# An antibody Fv against a bacterial virulence factor domain-containing protein

Target sequence: MKLTVIKWRDIPTQVMIKKSRREVEKLQLDNRFMEAVDSAATLGDSTDADAYLTDWHNEVTEIADGDLKEPVETKAAELEAAFTDEVLLSYVNNAGYKP

Starting Fv, numbered sequentially along each chain: VH: EVQLLESGGGLVQPGGSLRLSCAASGFDFSSSAMSWVRQAPGKGLEWVSSIFGFTGSTYYADSVKGRFTISRDNSKNTLYLQMNSLRAEDTAVYYCARHTQKGDDPGGPFAVWGQGTTVTVSS VL: QAVLTQPASLSASPGASASLTCTLRSGLSISYLIVYWYQQKPGSPPQYLLRYNSDSNKQQGSGVPSRFSGSKDASANAGILLISGLQSEDEADYYCMIIGLVPAVFGGGTKLTVL

Here is the predicted structure of the unmutated complex.
Amino acid sequence: MKLTVIKWRDIPTQVMIKKSRREVEKLQLDNRFMEAVDSAATLGDSTDADAYLTDWHNEVTEIADGDLKEPVETKAAELEAAFTDEVLLSYVNNAGYKP
Amino acid sequence: EVQLLESGGGLVQPGGSLRLSCAASGFDFSSSAMSWVRQAPGKGLEWVSSIFGFTGSTYYADSVKGRFTISRDNSKNTLYLQMNSLRAEDTAVYYCARHTQKGDDPGGPFAVWGQGTTVTVSS
Amino acid sequence: QAVLTQPASLSASPGASASLTCTLRSGLSISYLIVYWYQQKPGSPPQYLLRYNSDSNKQQGSGVPSRFSGSKDASANAGILLISGLQSEDEADYYCMIIGLVPAVFGGGTKLTVL
Repeated sequence: MKLTVIKWRDIPTQVMIKKSRREVEKLQLDNRFMEAVDSAATLGDSTDADAYLTDWHNEVTEIADGDLKEPVETKAAELEAAFTDEVLLSYVNNAGYKP
Repeated sequence: EVQLLESGGGLVQPGGSLRLSCAASGFDFSSSAMSWVRQAPGKGLEWVSSIFGFTGSTYYADSVKGRFTISRDNSKNTLYLQMNSLRAEDTAVYYCARHTQKGDDPGGPFAVWGQGTTVTVSS
Repeated sequence: QAVLTQPASLSASPGASASLTCTLRSGLSISYLIVYWYQQKPGSPPQYLLRYNSDSNKQQGSGVPSRFSGSKDASANAGILLISGLQSEDEADYYCMIIGLVPAVFGGGTKLTVL
């Protein structure tokens, strides 16, 4: 199975597991992550649509086959814990990149 | 070349409603982040609301959440602020402002401001 | 509860320097935050002056004189606007601002008088 973290620059926004075309589980991270993307994009010079869209990317990891929901929820909880408000603000104020 | 022109201010009774408009020109309005910032008489600046061009996301200050709605009409290059359940403390000059866009001169958030429109909430 | 505190007023003589402070009162560190500065003259909207994060990450607004500069005092958890060689036209209200997880937080402003 493929575990995907959807990011803008270094800011995660969504976790997804895809086993097949029809077996997909998704979880959006807390709204503060999209708020961070909006703020970081506004602070930087990536305000036109082409520049903004280019900086979206997927981080893919292979995991063992199994349930879809538990690994998605586990990864999302890990990211929520790692990105405290202070950490997330440090990314925002570094144009969306890890400091 | 970039211009922002606010309108729709006026005198209104508490509990009333107004809709502010901000006509925009000289930039790509549909992809721009836009904001409303207000200033009560003799007071400082207070951010009110923002709308972001890439996501369409809207954000509100706690003082206006649930009462004010920011929106825009890209076909008219116009930003709106619908203000409901108005209170005396909403009395202010309301500015629309534009954030920096790629290719602009160096600037920041709220790089371009309109002249403001005055809202007075009084019995 | 993120609050930017600025002194309400400051006076300085022509040709002197003024140091305007913007103190962040919260659990957050100013070291992570870009500090933005705006000038407002009576009857006019605010105008963008500059932003400061570090000496390698700063920006002057278009047409803003080089005598305006930004810095930080980490021990005070504050941003600083320095205006050197003060001129009478520098008499204005000055606002600091940060971008947090909410789009903007403004300081209360400082009225600078040049006497």

All structures and binding outcomes here were computed, not measured in an assay.

## The loops along target residues 35–53

The first mutant combined VH Phe54→Gln with VL Gly100→Ser, and predicted affinity was essentially unchanged. VH Gln54 kept the ring's packing against target Ala49 and Tyr52 but gave up Ser46, Thr47 and Asp48, while VL Ser100 only grazed the target. The starting design remained the baseline.

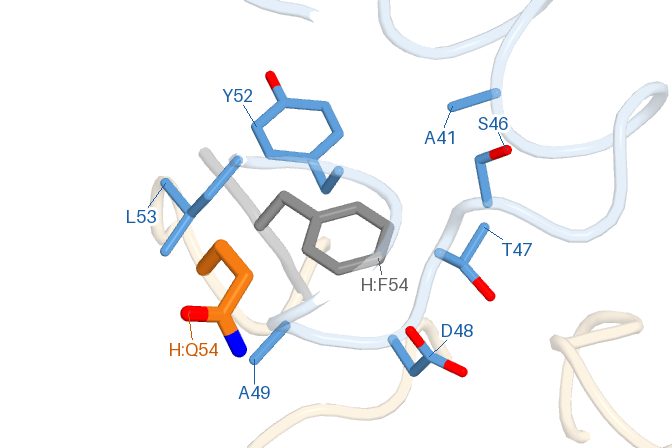
VH Phe54→Gln near target Ala49 and Tyr52, with the old side chain gray, the new one orange and target residues blue. Here and below, any dashes link polar atoms that lie close in one sampled model; some don't hold up in repeat predictions, and the text doesn't count them.

VH Phe52→Tyr and Lys102→Gly, with VL Ser31→Gly and Ile34→Tyr, lowered predicted affinity. Glycine could not replace the salt bridge from VH Lys102 to target Asp48, but without a reliable pose the cause stayed uncertain.

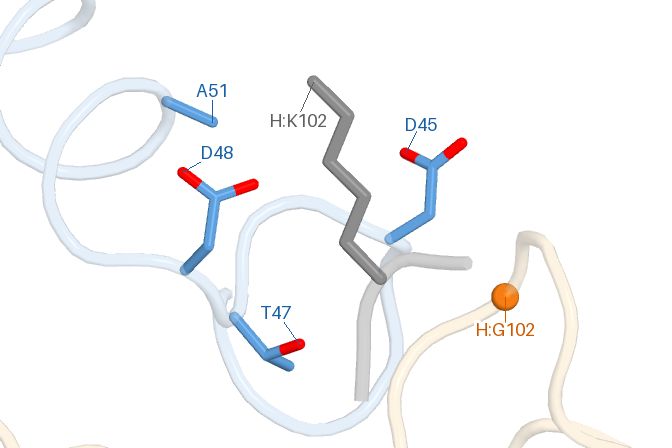
VH Lys102→Gly, overlaid on the baseline pose near target Thr47 and Asp48.

Pairing VH Lys102→Ser with VL Ile99→Val raised predicted affinity. VH Ser102 traded the salt bridge for hydrogen bonds to target Asp48 and the backbone of Asp45, suggesting that a positive charge was unnecessary there. The smaller VL Val99 still met target Leu43, and added packing against Ser39 and a backbone hydrogen bond to Asn93. Either swap could have supplied the gain, and both entered the baseline.

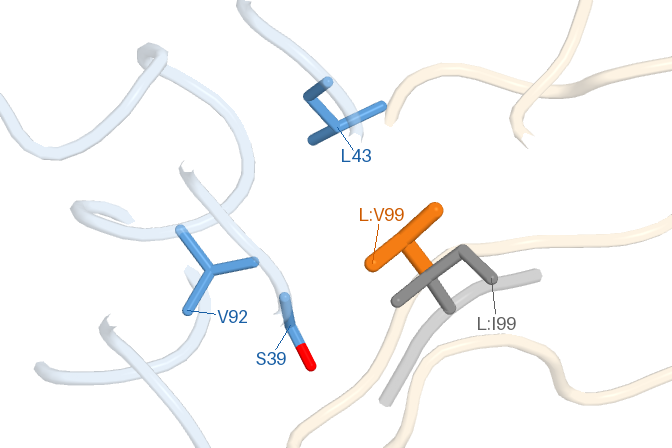
VL Ile99→Val beside target Ser39, Leu43 and Val92.

With VH Ser32→Tyr and Phe52→Tyr, predicted affinity was lower. VH Tyr32 found no lasting contact, and VH Tyr52 lay against target Asp38 as phenylalanine had. Elsewhere, VH Thr100 lost a backbone hydrogen bond to target Thr47, but the swapped residues' own contacts did not explain the decline.

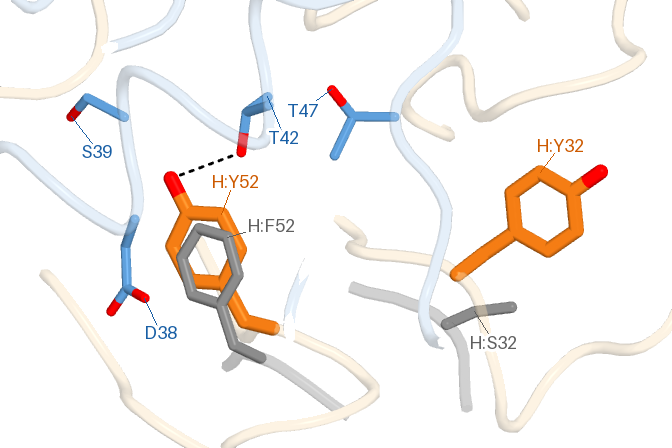
VH Phe52→Tyr and Ser32→Tyr with target Asp38, Thr42 and Thr47.

VH Ala33→Ser, Phe52→Tyr and Thr100→Pro, together with VL Gly100→His, gave much lower predicted affinity and no dependable pose. VH Ala33 and Thr100 had both contacted target Thr47. Proline restricts the backbone and lacks an amide hydrogen, so it may have disturbed CDR-H3.

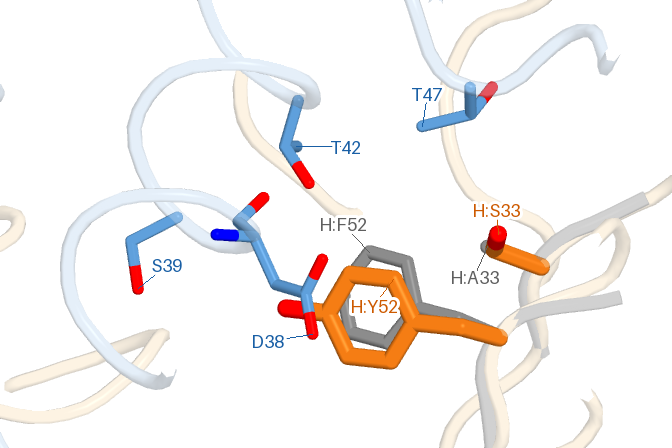
VH Phe52→Tyr and Ala33→Ser, overlaid on the baseline pose near target Asp38 and Thr47.

## CDR-H2 and the light-chain loops

After VH Tyr59→Asn and VL Val99→Ala, predicted affinity fell sharply, and the model could not place the Fv with confidence. VH Tyr59 had packed against target Glu35 and Asp38 and hydrogen-bonded to the latter, while VL Val99 had covered target Ser39 and Leu43. Both replacements were perhaps too short to reach these partners.

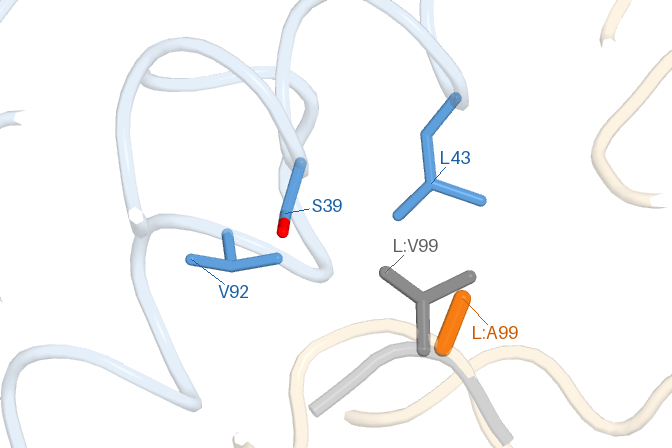
VL Val99→Ala, overlaid on the baseline pose near target Ser39 and Leu43.

VH Tyr59→Asn with VL Leu33→Asn also made predicted affinity much lower, leaving the pose unresolved. VL Leu33 had rested against target Asn93. The swap shared by these two mutants implicated VH Tyr59, although neither isolated it.

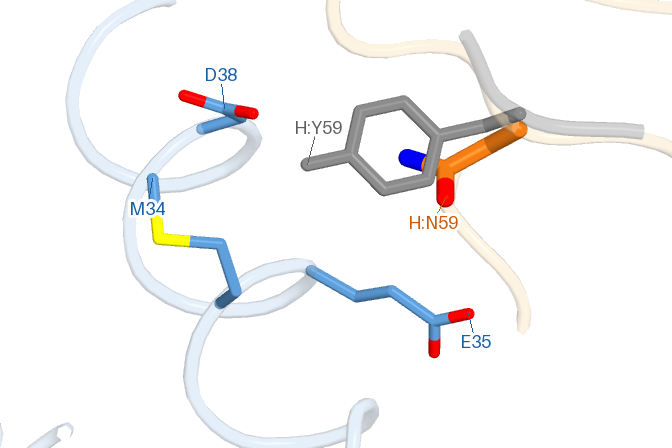
VH Tyr59→Asn, overlaid on the baseline pose near target Glu35 and Asp38.

The mutant carrying VH Phe52→Ser and VL Gly27→Lys had far lower predicted affinity and no trustworthy pose. VL Gly27 had only brushed target Glu86, whereas VH Phe52 had packed against target Asp38. Removing that ring may have left a gap.

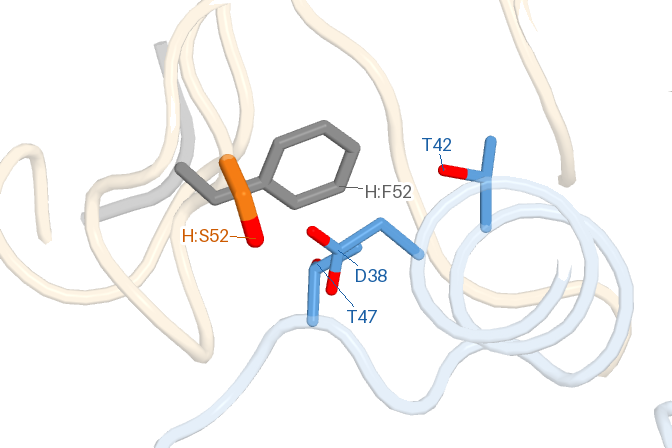
VH Phe52→Ser, overlaid on the baseline pose near target Asp38 and Thr42.

VH Tyr59→Gly and Ser102→Arg, with VL Leu101→Ala and Pro103→Thr, greatly lowered predicted affinity. The Fv docked differently: VH Arg102 formed a salt bridge with target Asp85 but lay near the like charge of target Arg32. VL Leu101 had covered target Asp85, Leu88 and Leu89, whereas its replacement met target Tyr52. Losing two bulky side chains plausibly undermined the original orientation.

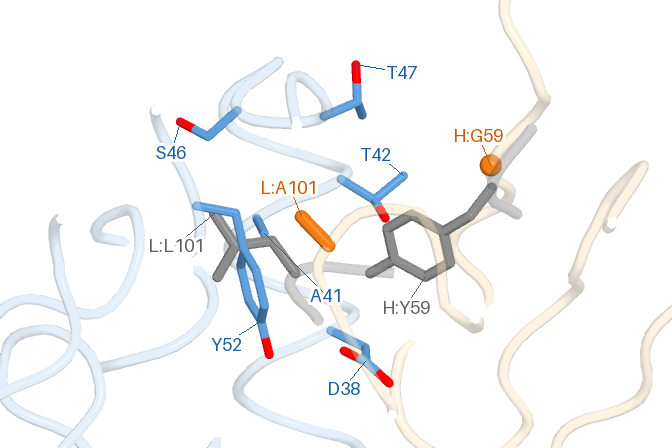
VL Leu101→Ala and VH Tyr59→Gly near target Thr42 and Tyr52, with the baseline overlaid on the new pose.

For VH Thr55→Trp and Tyr59→Asn plus VL Tyr32→Arg and Ile34→Gln, predicted affinity was again far lower, and no convincing pose emerged. VH Thr55 had touched target Tyr52, VL Tyr32 had engaged target Glu86 and Ser90, and VL Ile34 had hydrogen-bonded to target Asn93. The result fitted a need for VH Tyr59, though any of the four swaps could have contributed.

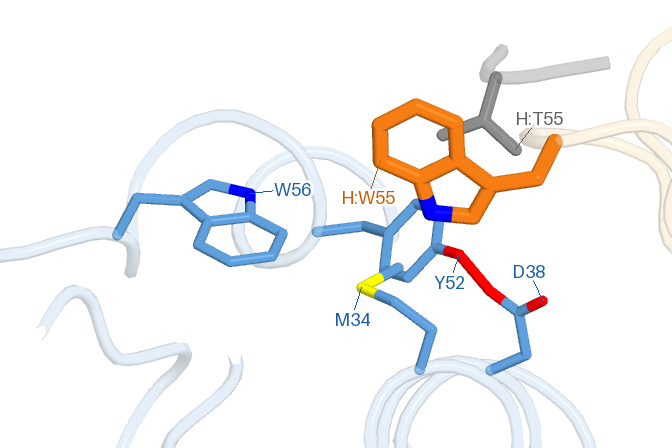
VH Thr55→Trp among target Met34, Asp38, Tyr52 and Trp56.

## Around target Leu43 and Asp38

VL Ile34→Trp and Tyr36→Asn yielded lower predicted affinity. The tryptophan made additional contacts with target Asn93, but the asparagine lost the tyrosine's packing against target Leu43. CDR-H3 also lost hydrogen bonds to target Asp45 and Thr47. Uncovering the hydrophobic leucine may have been part of the cost.

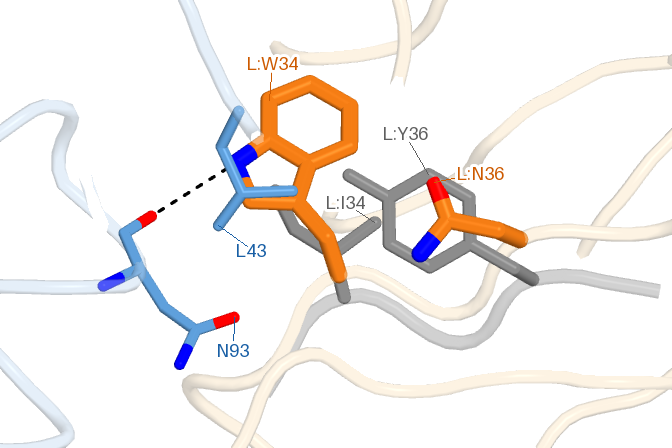
VL Ile34→Trp and Tyr36→Asn with target Leu43 and Asn93.

VH Phe52→Tyr, Thr55→Ser and Pro109→Tyr, together with VL Gly100→Tyr, gave much higher predicted affinity. In a shifted pose, VH Tyr52 packed against target Thr42 as well as Asp38, and VH Ser55 exchanged packing against target Tyr52 for a hydrogen bond to Asp38. Two previously marginal positions became engaged: VH Tyr109 lay against target Leu43, and VL Tyr100 packed against and hydrogen-bonded to target Asp85.

Hydroxyl groups are good donors to carboxylates, and large rings can span gaps, which may explain the gain. No swap could be credited alone, especially as VH Phe52→Tyr had also appeared in three poorer mutants. All four entered the baseline.

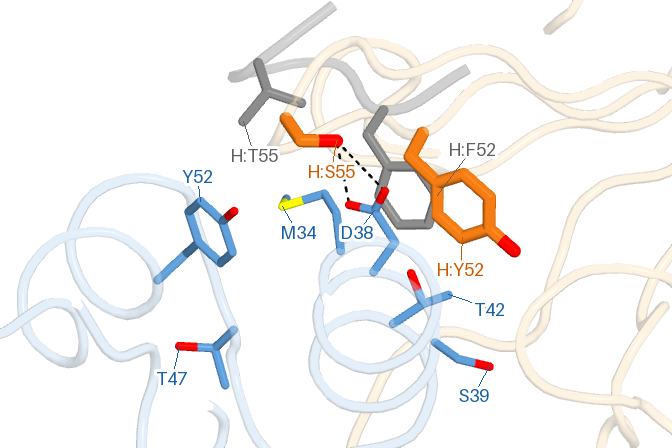
VH Phe52→Tyr and Thr55→Ser near target Asp38, Thr42 and Tyr52.

VH Phe54→Asn and Ser102→Arg left predicted affinity about level, so the baseline stood. VH Asn54 retained only target Tyr52 from the ring's broad footprint. VH Arg102 still touched target Asp45 but lost serine's hydrogen bond to the backbone of target Gly44. As in the first mutant, the extensive packing of VH Phe54 appeared dispensable.

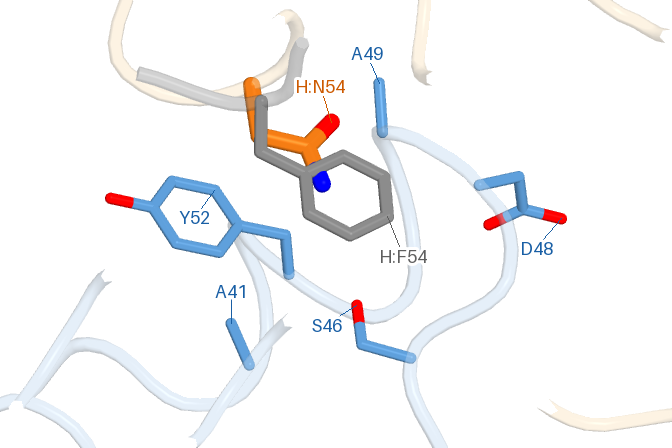
VH Phe54→Asn near target Ala41, Ser46, Asp48, Ala49 and Tyr52.

With VH Tyr52→Gly, Phe54→Met and Ser57→Lys, plus VL Asn57→Val, predicted affinity dropped steeply and the pose became uncertain. VL Asn57 had made no stable contact, but VH Tyr52 and Ser57 had both engaged target Asp38. Lysine's complementary charge apparently could not make up for a missing ring and a short hydrogen-bond donor.

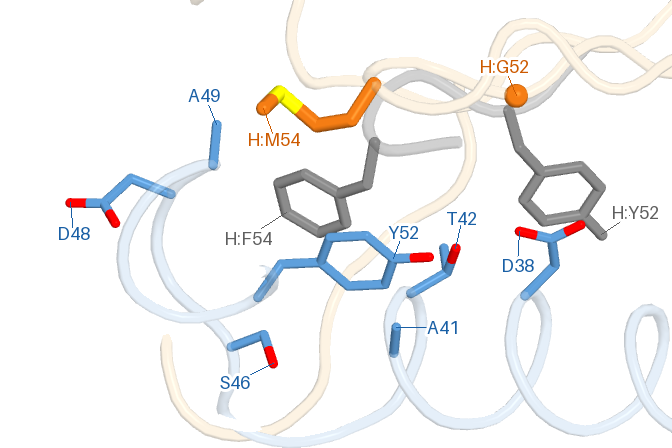
VH Phe54→Met and Tyr52→Gly, overlaid on the baseline pose near target Asp38 and Tyr52.

VH Tyr52→Glu, Phe54→Leu and Ser55→His, with VL Tyr100→Ile, likewise produced far lower predicted affinity and no reliable pose. The swaps removed hydroxyls that had bonded to target Asp38 and Asp85, and VH Glu52 may also have been repelled by target Asp38.

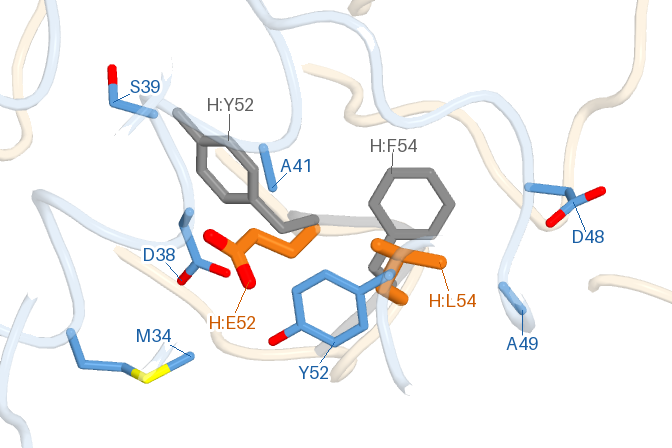
VH Tyr52→Glu and Phe54→Leu, overlaid on the baseline pose near target Asp38 and Ala49.

## CDR-L3 and the helix bearing target Asp85

Combining VL Ile34→Met with Leu101→Arg made predicted affinity much lower. VL Ile34 had hardly reached the target, whereas VL Leu101 had nestled among target Arg32, Glu35, Ala36, Leu88 and Leu89. Arginine exchanged that packing for a salt bridge to target Asp85, probably a poor substitute for hydrophobic burial.

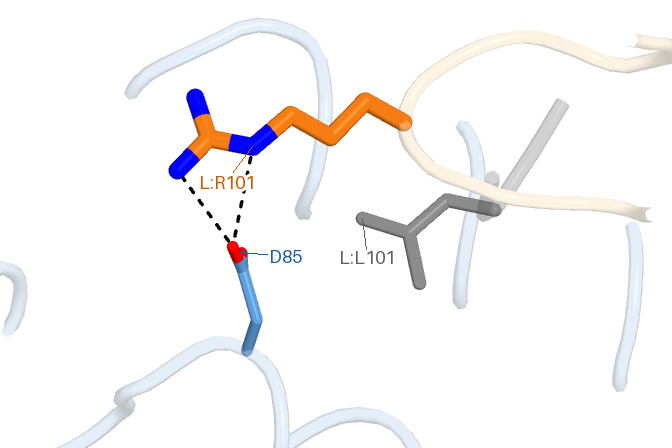
VL Leu101→Arg and target Asp85, with the baseline overlaid on the new pose.

VL Asn53→Tyr and Tyr100→His also lowered predicted affinity greatly. VL Tyr53 merely skimmed target Asn93. The shorter VL His100 lost the hydrogen bond and close packing with target Asp85, and neighbouring VL Leu101 lost target Leu88, suggesting that tyrosine's reach mattered in this pose.

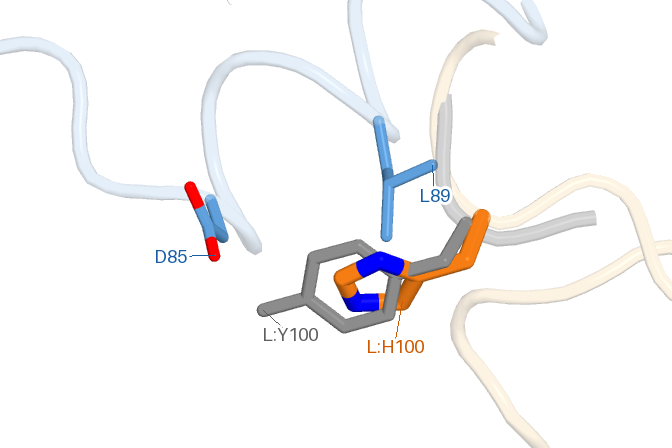
VL Tyr100→His beside target Asp85 and Leu89.

## The whole interface

The best design carried VH Phe52→Tyr, Thr55→Ser, Lys102→Ser and Pro109→Tyr, with VL Ile99→Val and Gly100→Tyr. Its predicted affinity was far higher than that of the starting Fv, and its interface was modelled with confidence.

Final Fv: VH: EVQLLESGGGLVQPGGSLRLSCAASGFDFSSSAMSWVRQAPGKGLEWVSSIYGFSGSTYYADSVKGRFTISRDNSKNTLYLQMNSLRAEDTAVYYCARHTQSGDDPGGYFAVWGQGTTVTVSS VL: QAVLTQPASLSASPGASASLTCTLRSGLSISYLIVYWYQQKPGSPPQYLLRYNSDSNKQQGSGVPSRFSGSKDASANAGILLISGLQSEDEADYYCMIVYLVPAVFGGGTKLTVL

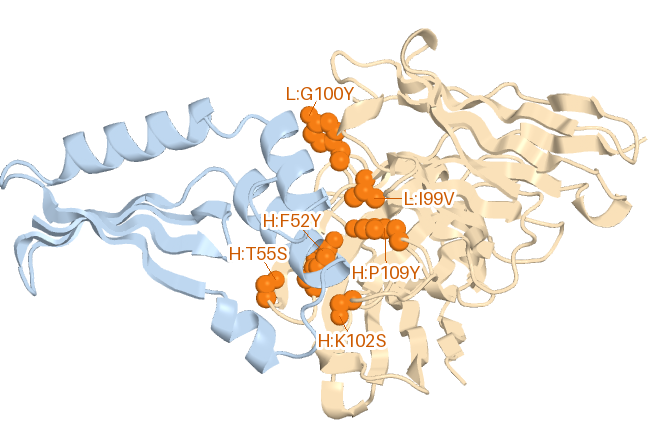
The final complex, with the target pale blue, the binder pale orange and the changed side chains as orange spheres.

The predictions favored a binder that surrounded target Asp38 with rings and hydroxyls: an aromatic residue at VH 52, tyrosine at VH 59, and small donors at VH 55 and 57. They also favored hydrophobic cover, with VH Tyr109 on target Leu43, VL Leu101 against target Leu88 and Leu89, and VL Leu28, Tyr32 and Leu33 around target Leu89. Tyrosine at VL 100 supplied a long donor for target Asp85, while serine at VH 102 suited the target loop at Gly44 and Asp45. VH 54 tolerated polar amides despite the many contacts of its original ring.

The changes to avoid, as inferred from mutants that always held several swaps, were removing the rings at VH 52 or 59, placing an acid beside target Asp38, shortening VL Tyr36 or Tyr100, and trading the packing of VL Leu101 for a charge pair.